Engineer: How does a helical minibinder grip a site made of loops, where charged side chains and backbone groups that need polar partners lie among greasy ones? The target is a bacterial NUDIX hydrolase.

Target sequence: MSSAQHCPQCGAAIQVYRNPVPTVDVVVQFPDRTIVLIKRKNPPYGWALPGGFVDYGESLEQAATREAAEETGLQVQLLGLVGVYSSPKRDLRQHTLSVTFAARPLSPETLQAGDDASSVSRFALDALPELAFDHAGIVADYHRWVLQCGDLTQRGVSKGRSVCIL

Starting binder: GNFTLEDFEEMFEYLLENLEKMSFEELEKDLRERFKKAGGDEEDYAVFYQLLRNYRYAKEEGDLEEFYKQMERYRDFYRRNQ

Predicted complex (target, then binder):
């Protein structure tokens, strides 16, 4: 979907594309089967998965590890793709899409809230707070996947395919 | 679904008129009933539920001005994408 703008020199219509803005989110699961959530300082308020916009020049994986570190203080190992979430209604701020990864902490002792979060905490998958964006659905997908395929944090993710790829 | 721009505008105005007059629980119940009657789906309801939840947080944090700006930005976004 594109919108018209006009050349400032001649007034002719210029086609400008309005694309969804790519984001990443990360389900960082600890061995005790809790996941990391951050409490947002800005709208939409509430708890959310750590994540954010993909910067120009980054891969999705680079963005995911960077956002996990920035928002939670954790270095993480990405374990695989949870899913892609692209409803135009998922983000009240603008049309975004999320590529969501599962991860485990490499530095669990460094957990702390980043500048954009008022708090960070760990929650059991069956006792989550209310979540911002579409994150409740994302975590529900992850939980279902873990129940079907086993705990990803106890299994390595190979390059190619894992044993339980959806 | 059957949920039209007119339905959206009616629901949005309803929420604006009643956010400060009704409790969260009263509004949640009424929104759910109104969405069911309008033929809205889960995704349509979830948007208004998220706005209602954000009102509660904004009231607790003393940040209602920013909340109302968010509501208007969402309304404008919805209108442009119909």
């Amino acid at each position: 979907m594109s919108s018209a703008q006009h050349c400032p020199q001649c007034g002719a219509a210029i086609q400008v594309y309005r694309n969804p803005v790519p984001t990443v989110d990360v389900v960082v699961q600890f061995p005790d089967r809790t996941i990391v959530l951050i409490k947002r300082k800005n709208p939409p308020y509430g708890w959310a998965l750590p994540g954010g916009f993909v910067d120009y020049g980054e891969s999705l994986e680079q963005a995911a590890t960077r956002e996990a570190a920035e928002e939670t203080g954790l270095q993480v190992q990405l374990l695989g793709l949870v899913g892609v979430y692209s409803s135009p209604k998922r983000d009240l701020r603008q049309h975004t899409l999320s590529v969501t990864f599962a991860a485990r902490p490499l530095s669990p002792e460094t957990l702390q809230a980043g500048d954009d979060a008022s708090s960070v905490s760990r929650f059991a998958l069956d006792a989550l707070p209310e979540l911002a964006f579409d994150h409740a659905g994302i975590v529900a997908d992850y939980h279902r996947w873990v129940l079907q395929c086993g705990d990803l944090t106890q299994r390595g993710v190979s390059k190619g395919r894992s044993v339980c790829i959806l | 679904g059957n949920f039209t721009l007119e339905d959206f505008e009616e629901m949005f105005e309803y929420l604006l008129e009643n956010l400060e007059k009704m409790s969260f629980e009263e509004l949640e119940k009424d929104l759910r009933e109104r969405f069911k009657k309008a033929g809205g789906d889960e995704e349509d309801y979830a948007v208004f539920y998220q706005l209602l939840r954000n009102y509660r947080y904004a009231k607790e944090e003393g940040d209602l001005e920013e909340f109302y700006k968010q509501m208007e930005r969402y309304r404008d976004f919805y209108r442009r994408n119909q």

Analyst: Every structure and binding outcome here is computed, not measured. The baseline is the best design so far, and residues are the binder's unless marked as the target's.

Engineer: Is the E43D, R56E, Y57R mutant a gain, a loss or neutral for binding?

Analyst: A predicted loss, so the start remains the baseline. Neither design docks reliably, leaving no contacts to explain these helix 3 changes.

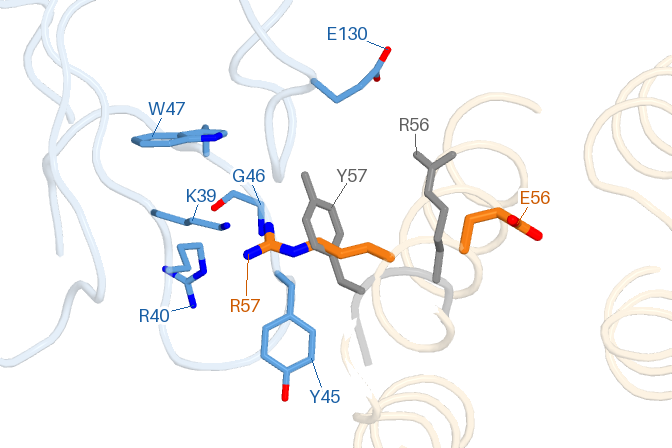
Y57R and R56E with target Tyr45 and Glu130, showing old side chains in gray, new ones in orange and target residues in blue. Throughout, dashed lines are the polar contacts of just the one model drawn; the discussion ignores those that don't recur across predictions.

Engineer: Does E43D, N54D, A58L bind less well than the baseline?

Analyst: No, it is predicted to bind better and becomes the baseline. A defined pose appears: Asp43 hydrogen-bonds to target Ser87, Asp54 bonds to the backbone of target Tyr45, and Leu58 rests against that tyrosine. Polar anchors beside a hydrophobic contact plausibly help, though the mutations' shares are unknown.

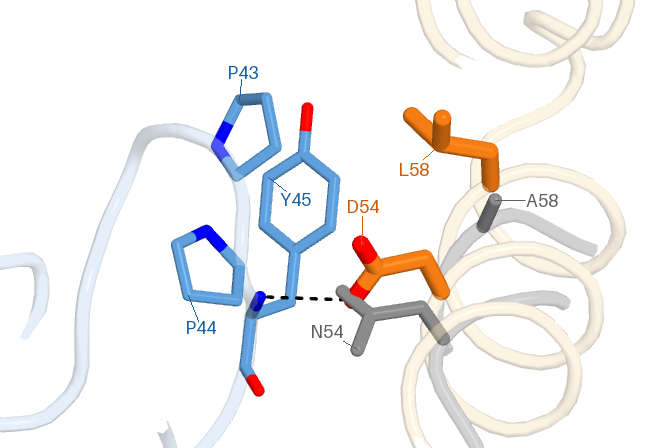
N54D and A58L with target Pro43, Pro44 and Tyr45.

Engineer: Tighter or looser after D43E?

Analyst: Tighter in the prediction, so glutamate returns. Both acids bond to target Ser87 and lie against target Lys89; the extra methylene may ease that reach. Elsewhere, Phe77 meets target Leu92, while Val47 and Leu51 lose contacts.

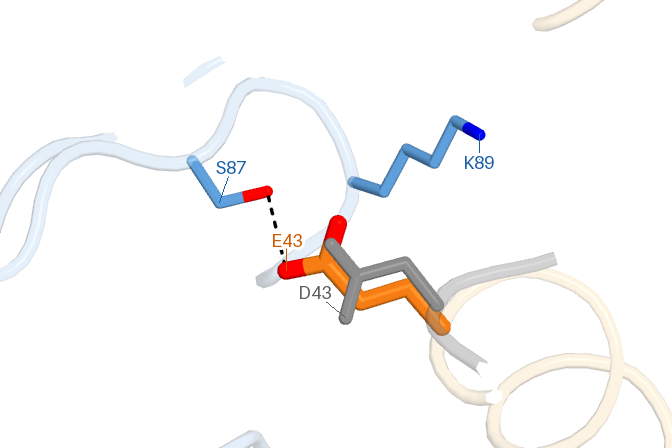
D43E with target Ser87 and Lys89.

Engineer: Gain, loss or neutral for D54K with L58M?

Analyst: A large predicted loss, with no dependable pose. Lysine cannot accept a backbone hydrogen bond as Asp54 can, a likely cause, although Leu58 changes too.

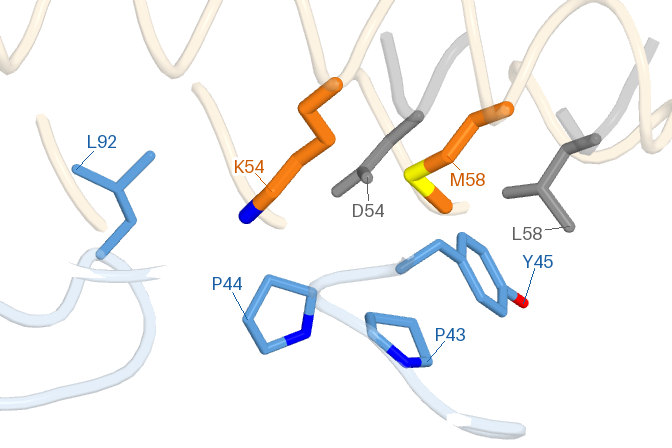
D54K and L58M with target Pro44 and Tyr45.

Engineer: Does Y57H weaken binding?

Analyst: No, modelled binding improves, and His57 stays. Both rings sit against target Tyr45, so the contacts don't reveal why the smaller one is preferred.

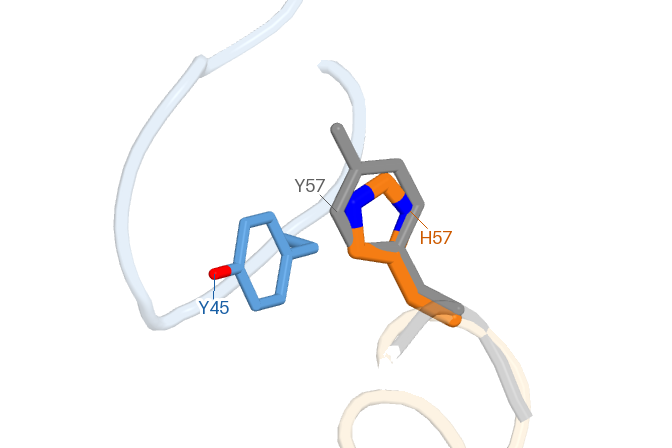
Y57H with target Tyr45.

Engineer: Tighter or looser with Q50M, Y74W and N81Q?

Analyst: Far looser, by prediction, and the docking becomes uncertain. Gln50 hydrogen-bonds to the backbone of target Tyr45, a job methionine is poorly suited to. Tryptophan might also crowd target Leu92, where Tyr74 sits.

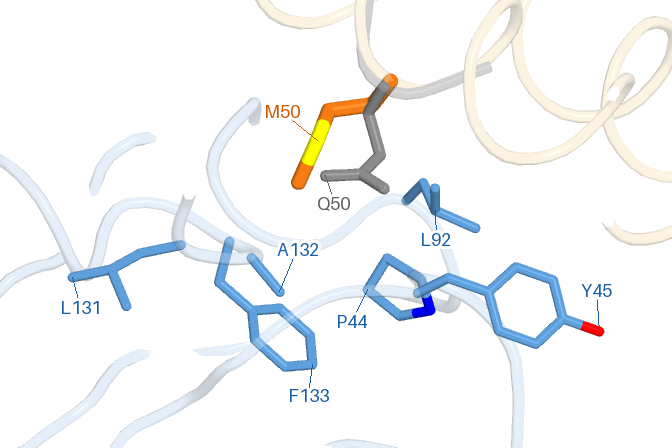
Q50M with target Pro44, Tyr45 and Leu92.

Engineer: How would you label R53M, R56E, Q70L?

Analyst: A computed loss. Met53 gives up arginine's bond to the backbone of target Leu131, and Asp41 loses its salt bridge to target Lys89. Leu70 still touches target Pro43. Arg56 grazes target Glu130, so an acid in its place may be repelled.

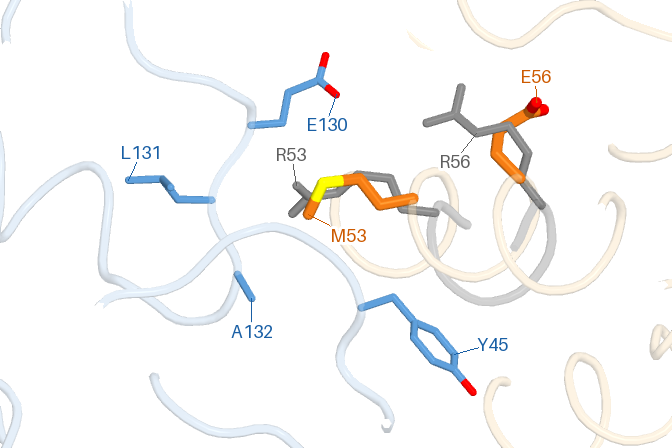
R53M and R56E with target Glu130 and Leu131.

Engineer: Does R53M, D54T, F77Y bind less well?

Analyst: Yes, far less well in the model, with no trustworthy pose. The backbone bonds from Arg53 and Asp54 are both at stake, as is Phe77's packing against target Gln94 and His95. This mutant cannot separate those effects.

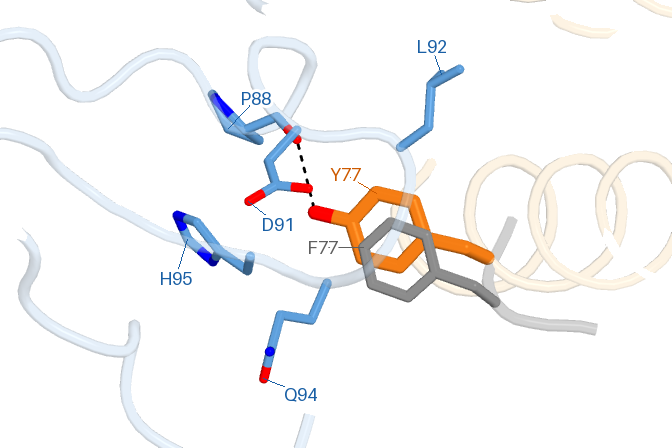
F77Y with target Pro88, Gln94 and His95.

Engineer: Tighter or looser after Y49F, L58F and F77H?

Analyst: Predicted looser. Lacking a hydroxyl, Phe49 loses the hydrogen bond to target Glu130. Phe58 keeps target Tyr45 and adds target Pro43, while His77 leaves target His95 for target Leu92 and Arg93. The new packing apparently fails to compensate.

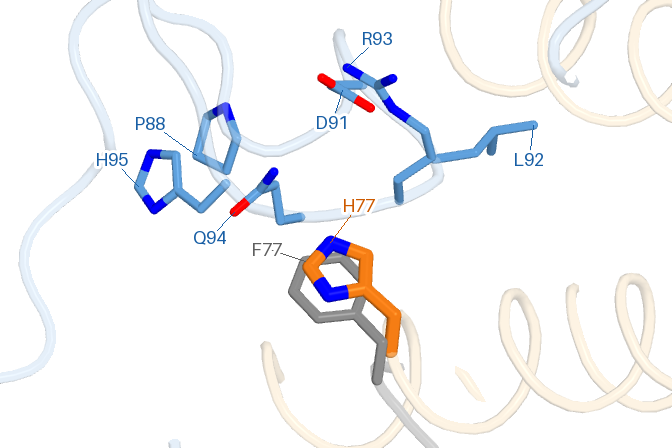
F77H with target Leu92, Arg93, Gln94 and His95.

Engineer: Is E28K with F77Y a gain, a loss or neutral?

Analyst: A predicted loss, despite new salt bridges from Lys28 to target Glu130 and Glu43 to target Lys89. The ring at 77 moves from target Gln94 and His95 to target Pro88 and Lys89, which may cost more than the bridges provide.

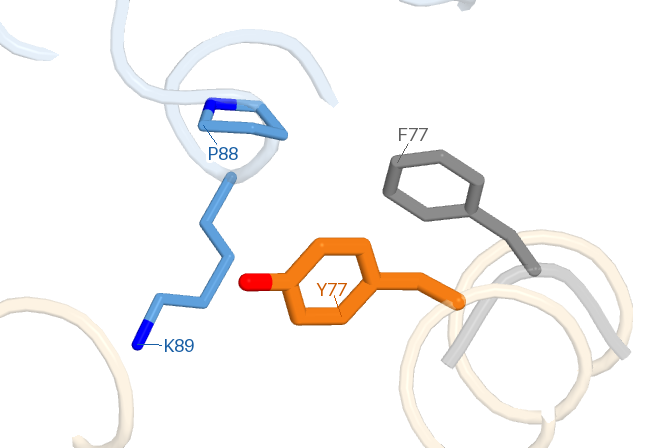
F77Y with target Pro88 and Lys89, the old binder overlaid on the new pose.

Engineer: Does R53M, F77Y, Q82V fall below the baseline?

Analyst: No, it is expected to bind better, and all three carry forward. Tyr77 keeps phenylalanine's packing and hydrogen-bonds to the backbones of target Pro88 and His95. Val82 rests on target Pro88 and Lys89, where glutamine has no lasting contact. Met53 trades the backbone bond for packing on target Glu130, with which Arg56 now pairs, and Gln50 gains a bond to target Phe133's backbone. R53M and F77Y also occur in losing mutants, so context seems to matter, and suspicion for their earlier joint failure falls on D54T.

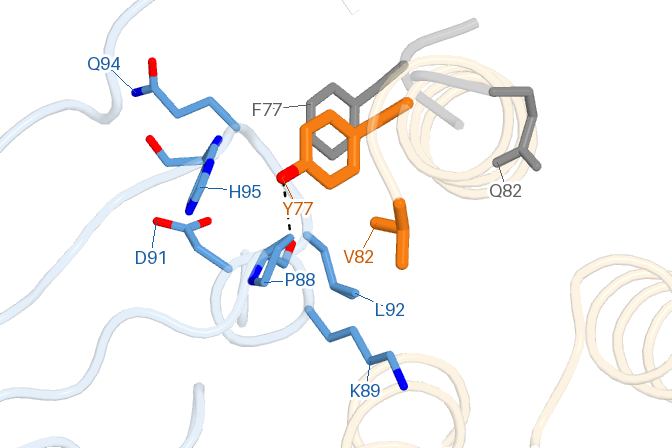
F77Y and Q82V with target Pro88, Lys89 and His95.

Engineer: Tighter or looser with F24L, E43R and L58S?

Analyst: Much looser, as modelled. Arg43 loses the bond to target Ser87 and brings positive charge near target Lys89. Small, polar Ser58 only skims target Tyr45, and Leu24 loses a faint contact with target Glu130. Any of these could contribute.

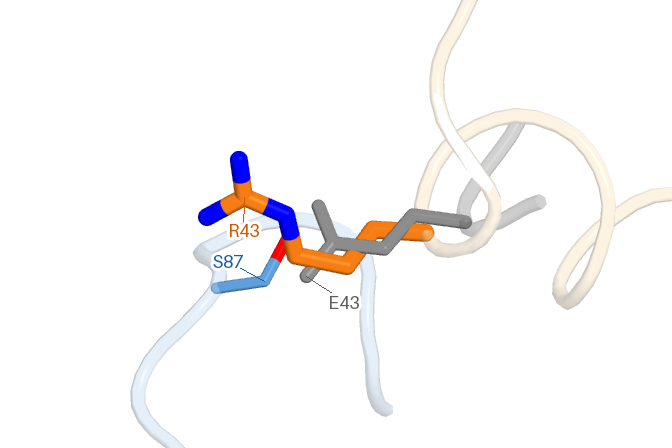
E43R with target Ser87.

Engineer: Which label fits Y74F with Y78D?

Analyst: A large computed loss. Phe74 still meets target Leu92, while position 78 goes from brushing target Lys89 to bonding with target Met1's backbone. Tyr77 loses its bond to target Pro88 and Val82 leaves target Lys89, suggesting that helix 4 shifts unfavorably despite new backbone bonds from Arg79.

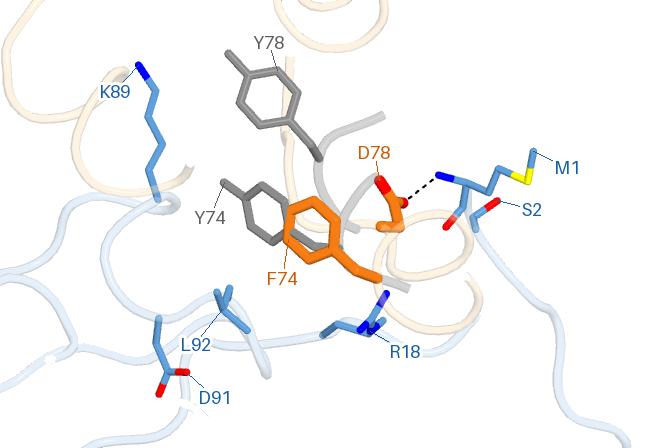
Y74F and Y78D with target Met1, Lys89 and Leu92.

Engineer: Is binding weaker with E9D, M11L and F24Y?

Analyst: No, it is predicted to be about the same, and the baseline stands. Positions 9 and 11, on helix 1, make no stable target contact. Tyr24 adds a hydrogen bond to target Glu130, perhaps merely replacing one to water.

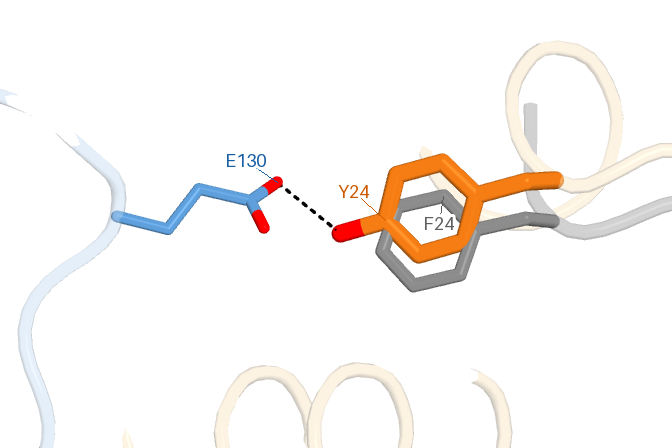
F24Y with target Glu130.

Engineer: Tighter or looser after H57W, Y77L and N81W?

Analyst: Far looser in the prediction. Leu77 retains only target Gln94, losing tyrosine's backbone bonds, a plausible cause. Trp57 reaches target Lys39 as well as target Tyr45, and Trp81 meets target His95, but their bulk may also disturb the fit, as Val47 and Val82 lose contacts.

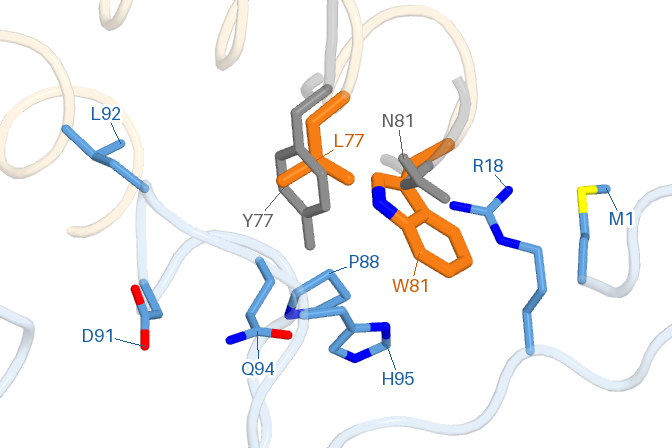
Y77L and N81W with target Pro88, Gln94 and His95.

Engineer: Gain, loss or neutral for Y45F with Y49K?

Analyst: A predicted gain, and both join the baseline. The binder's position 45 has no settled target contact either way. Lys49 replaces tyrosine's hydrogen bond to target Glu130 with packing, and the opposite charges may help, though no salt bridge appears. Phe24 also settles against that glutamate, and Met53 against target Leu131.

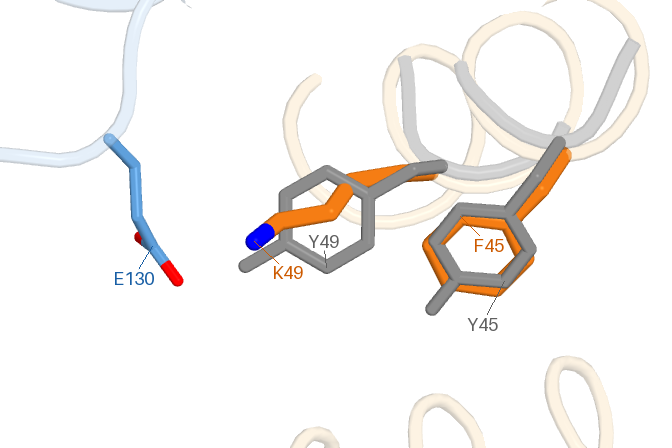
Y49K and Y45F with target Glu130.

Engineer: Does Y74F alone bind less well?

Analyst: Yes, computed binding is weaker, so Tyr74 stays. Either ring contacts target Leu92, but Lys49, Met53 and Tyr77 each lose some packing. The hydroxyl may support the pose indirectly, since it shows no hydrogen bond to the target.

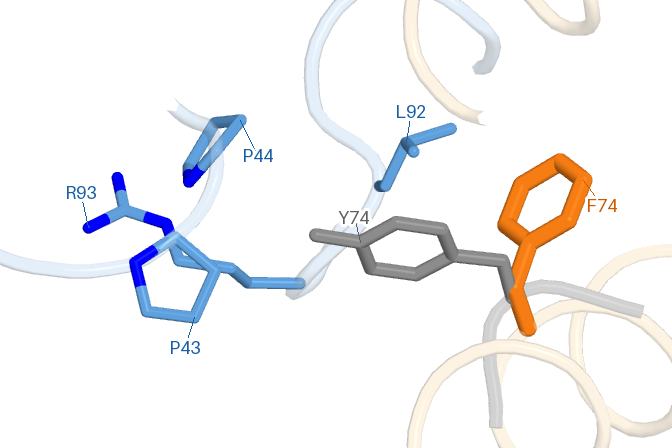
Y74F with target Pro44 and Leu92.

Engineer: Which design is best overall?

Analyst: The one carrying Y45F, Y49K, R53M, N54D, Y57H, A58L, F77Y and Q82V. It has a confidently modelled interface and is predicted to bind far better than the start.

Final sequence: GNFTLEDFEEMFEYLLENLEKMSFEELEKDLRERFKKAGGDEEDFAVFKQLLMDYRHLKEEGDLEEFYKQMERYRDYYRRNV

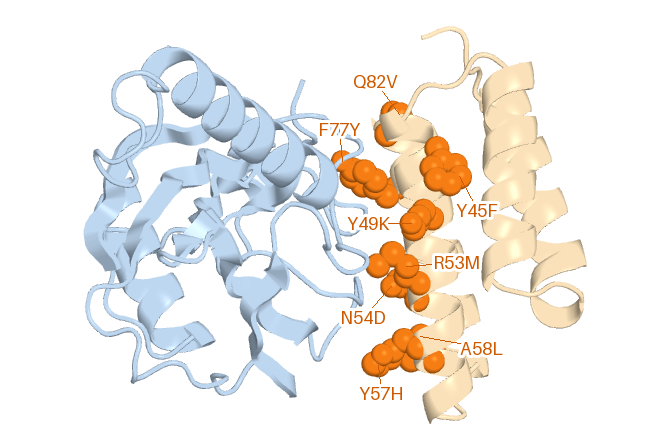
The whole final complex, with the target pale blue, the binder pale orange and side chains that differ from the start as orange spheres.

Engineer: What does this target want from a binder?

Analyst: The predictions favor side chains on helices 3 and 4 that hydrogen-bond to loop backbone: Asp54 and Gln50 at target Tyr45, Gln50 at target Phe133, and Tyr77 at target Pro88 and His95. Around these they favor rings and aliphatic groups, with His57 and Leu58 on target Tyr45, Val47 and Tyr74 on target Leu92, and Val82 on target Pro88 and Lys89. Acids suit one side, where Asp41 and Asp44 pair with target Lys89 and Glu43 bonds to target Ser87. Basic Lys49 and Arg56 join Met53 around target Glu130.

They disfavor shortening Glu43 or removing Tyr74's hydroxyl. Mutants that replace Gln50 or Asp54, reverse the charge at 43 or 56, or put leucine at 77 also fare worse, though always alongside other mutations. An extra salt bridge or hydrogen bond does not guarantee better predicted binding, especially when existing loop contacts give way.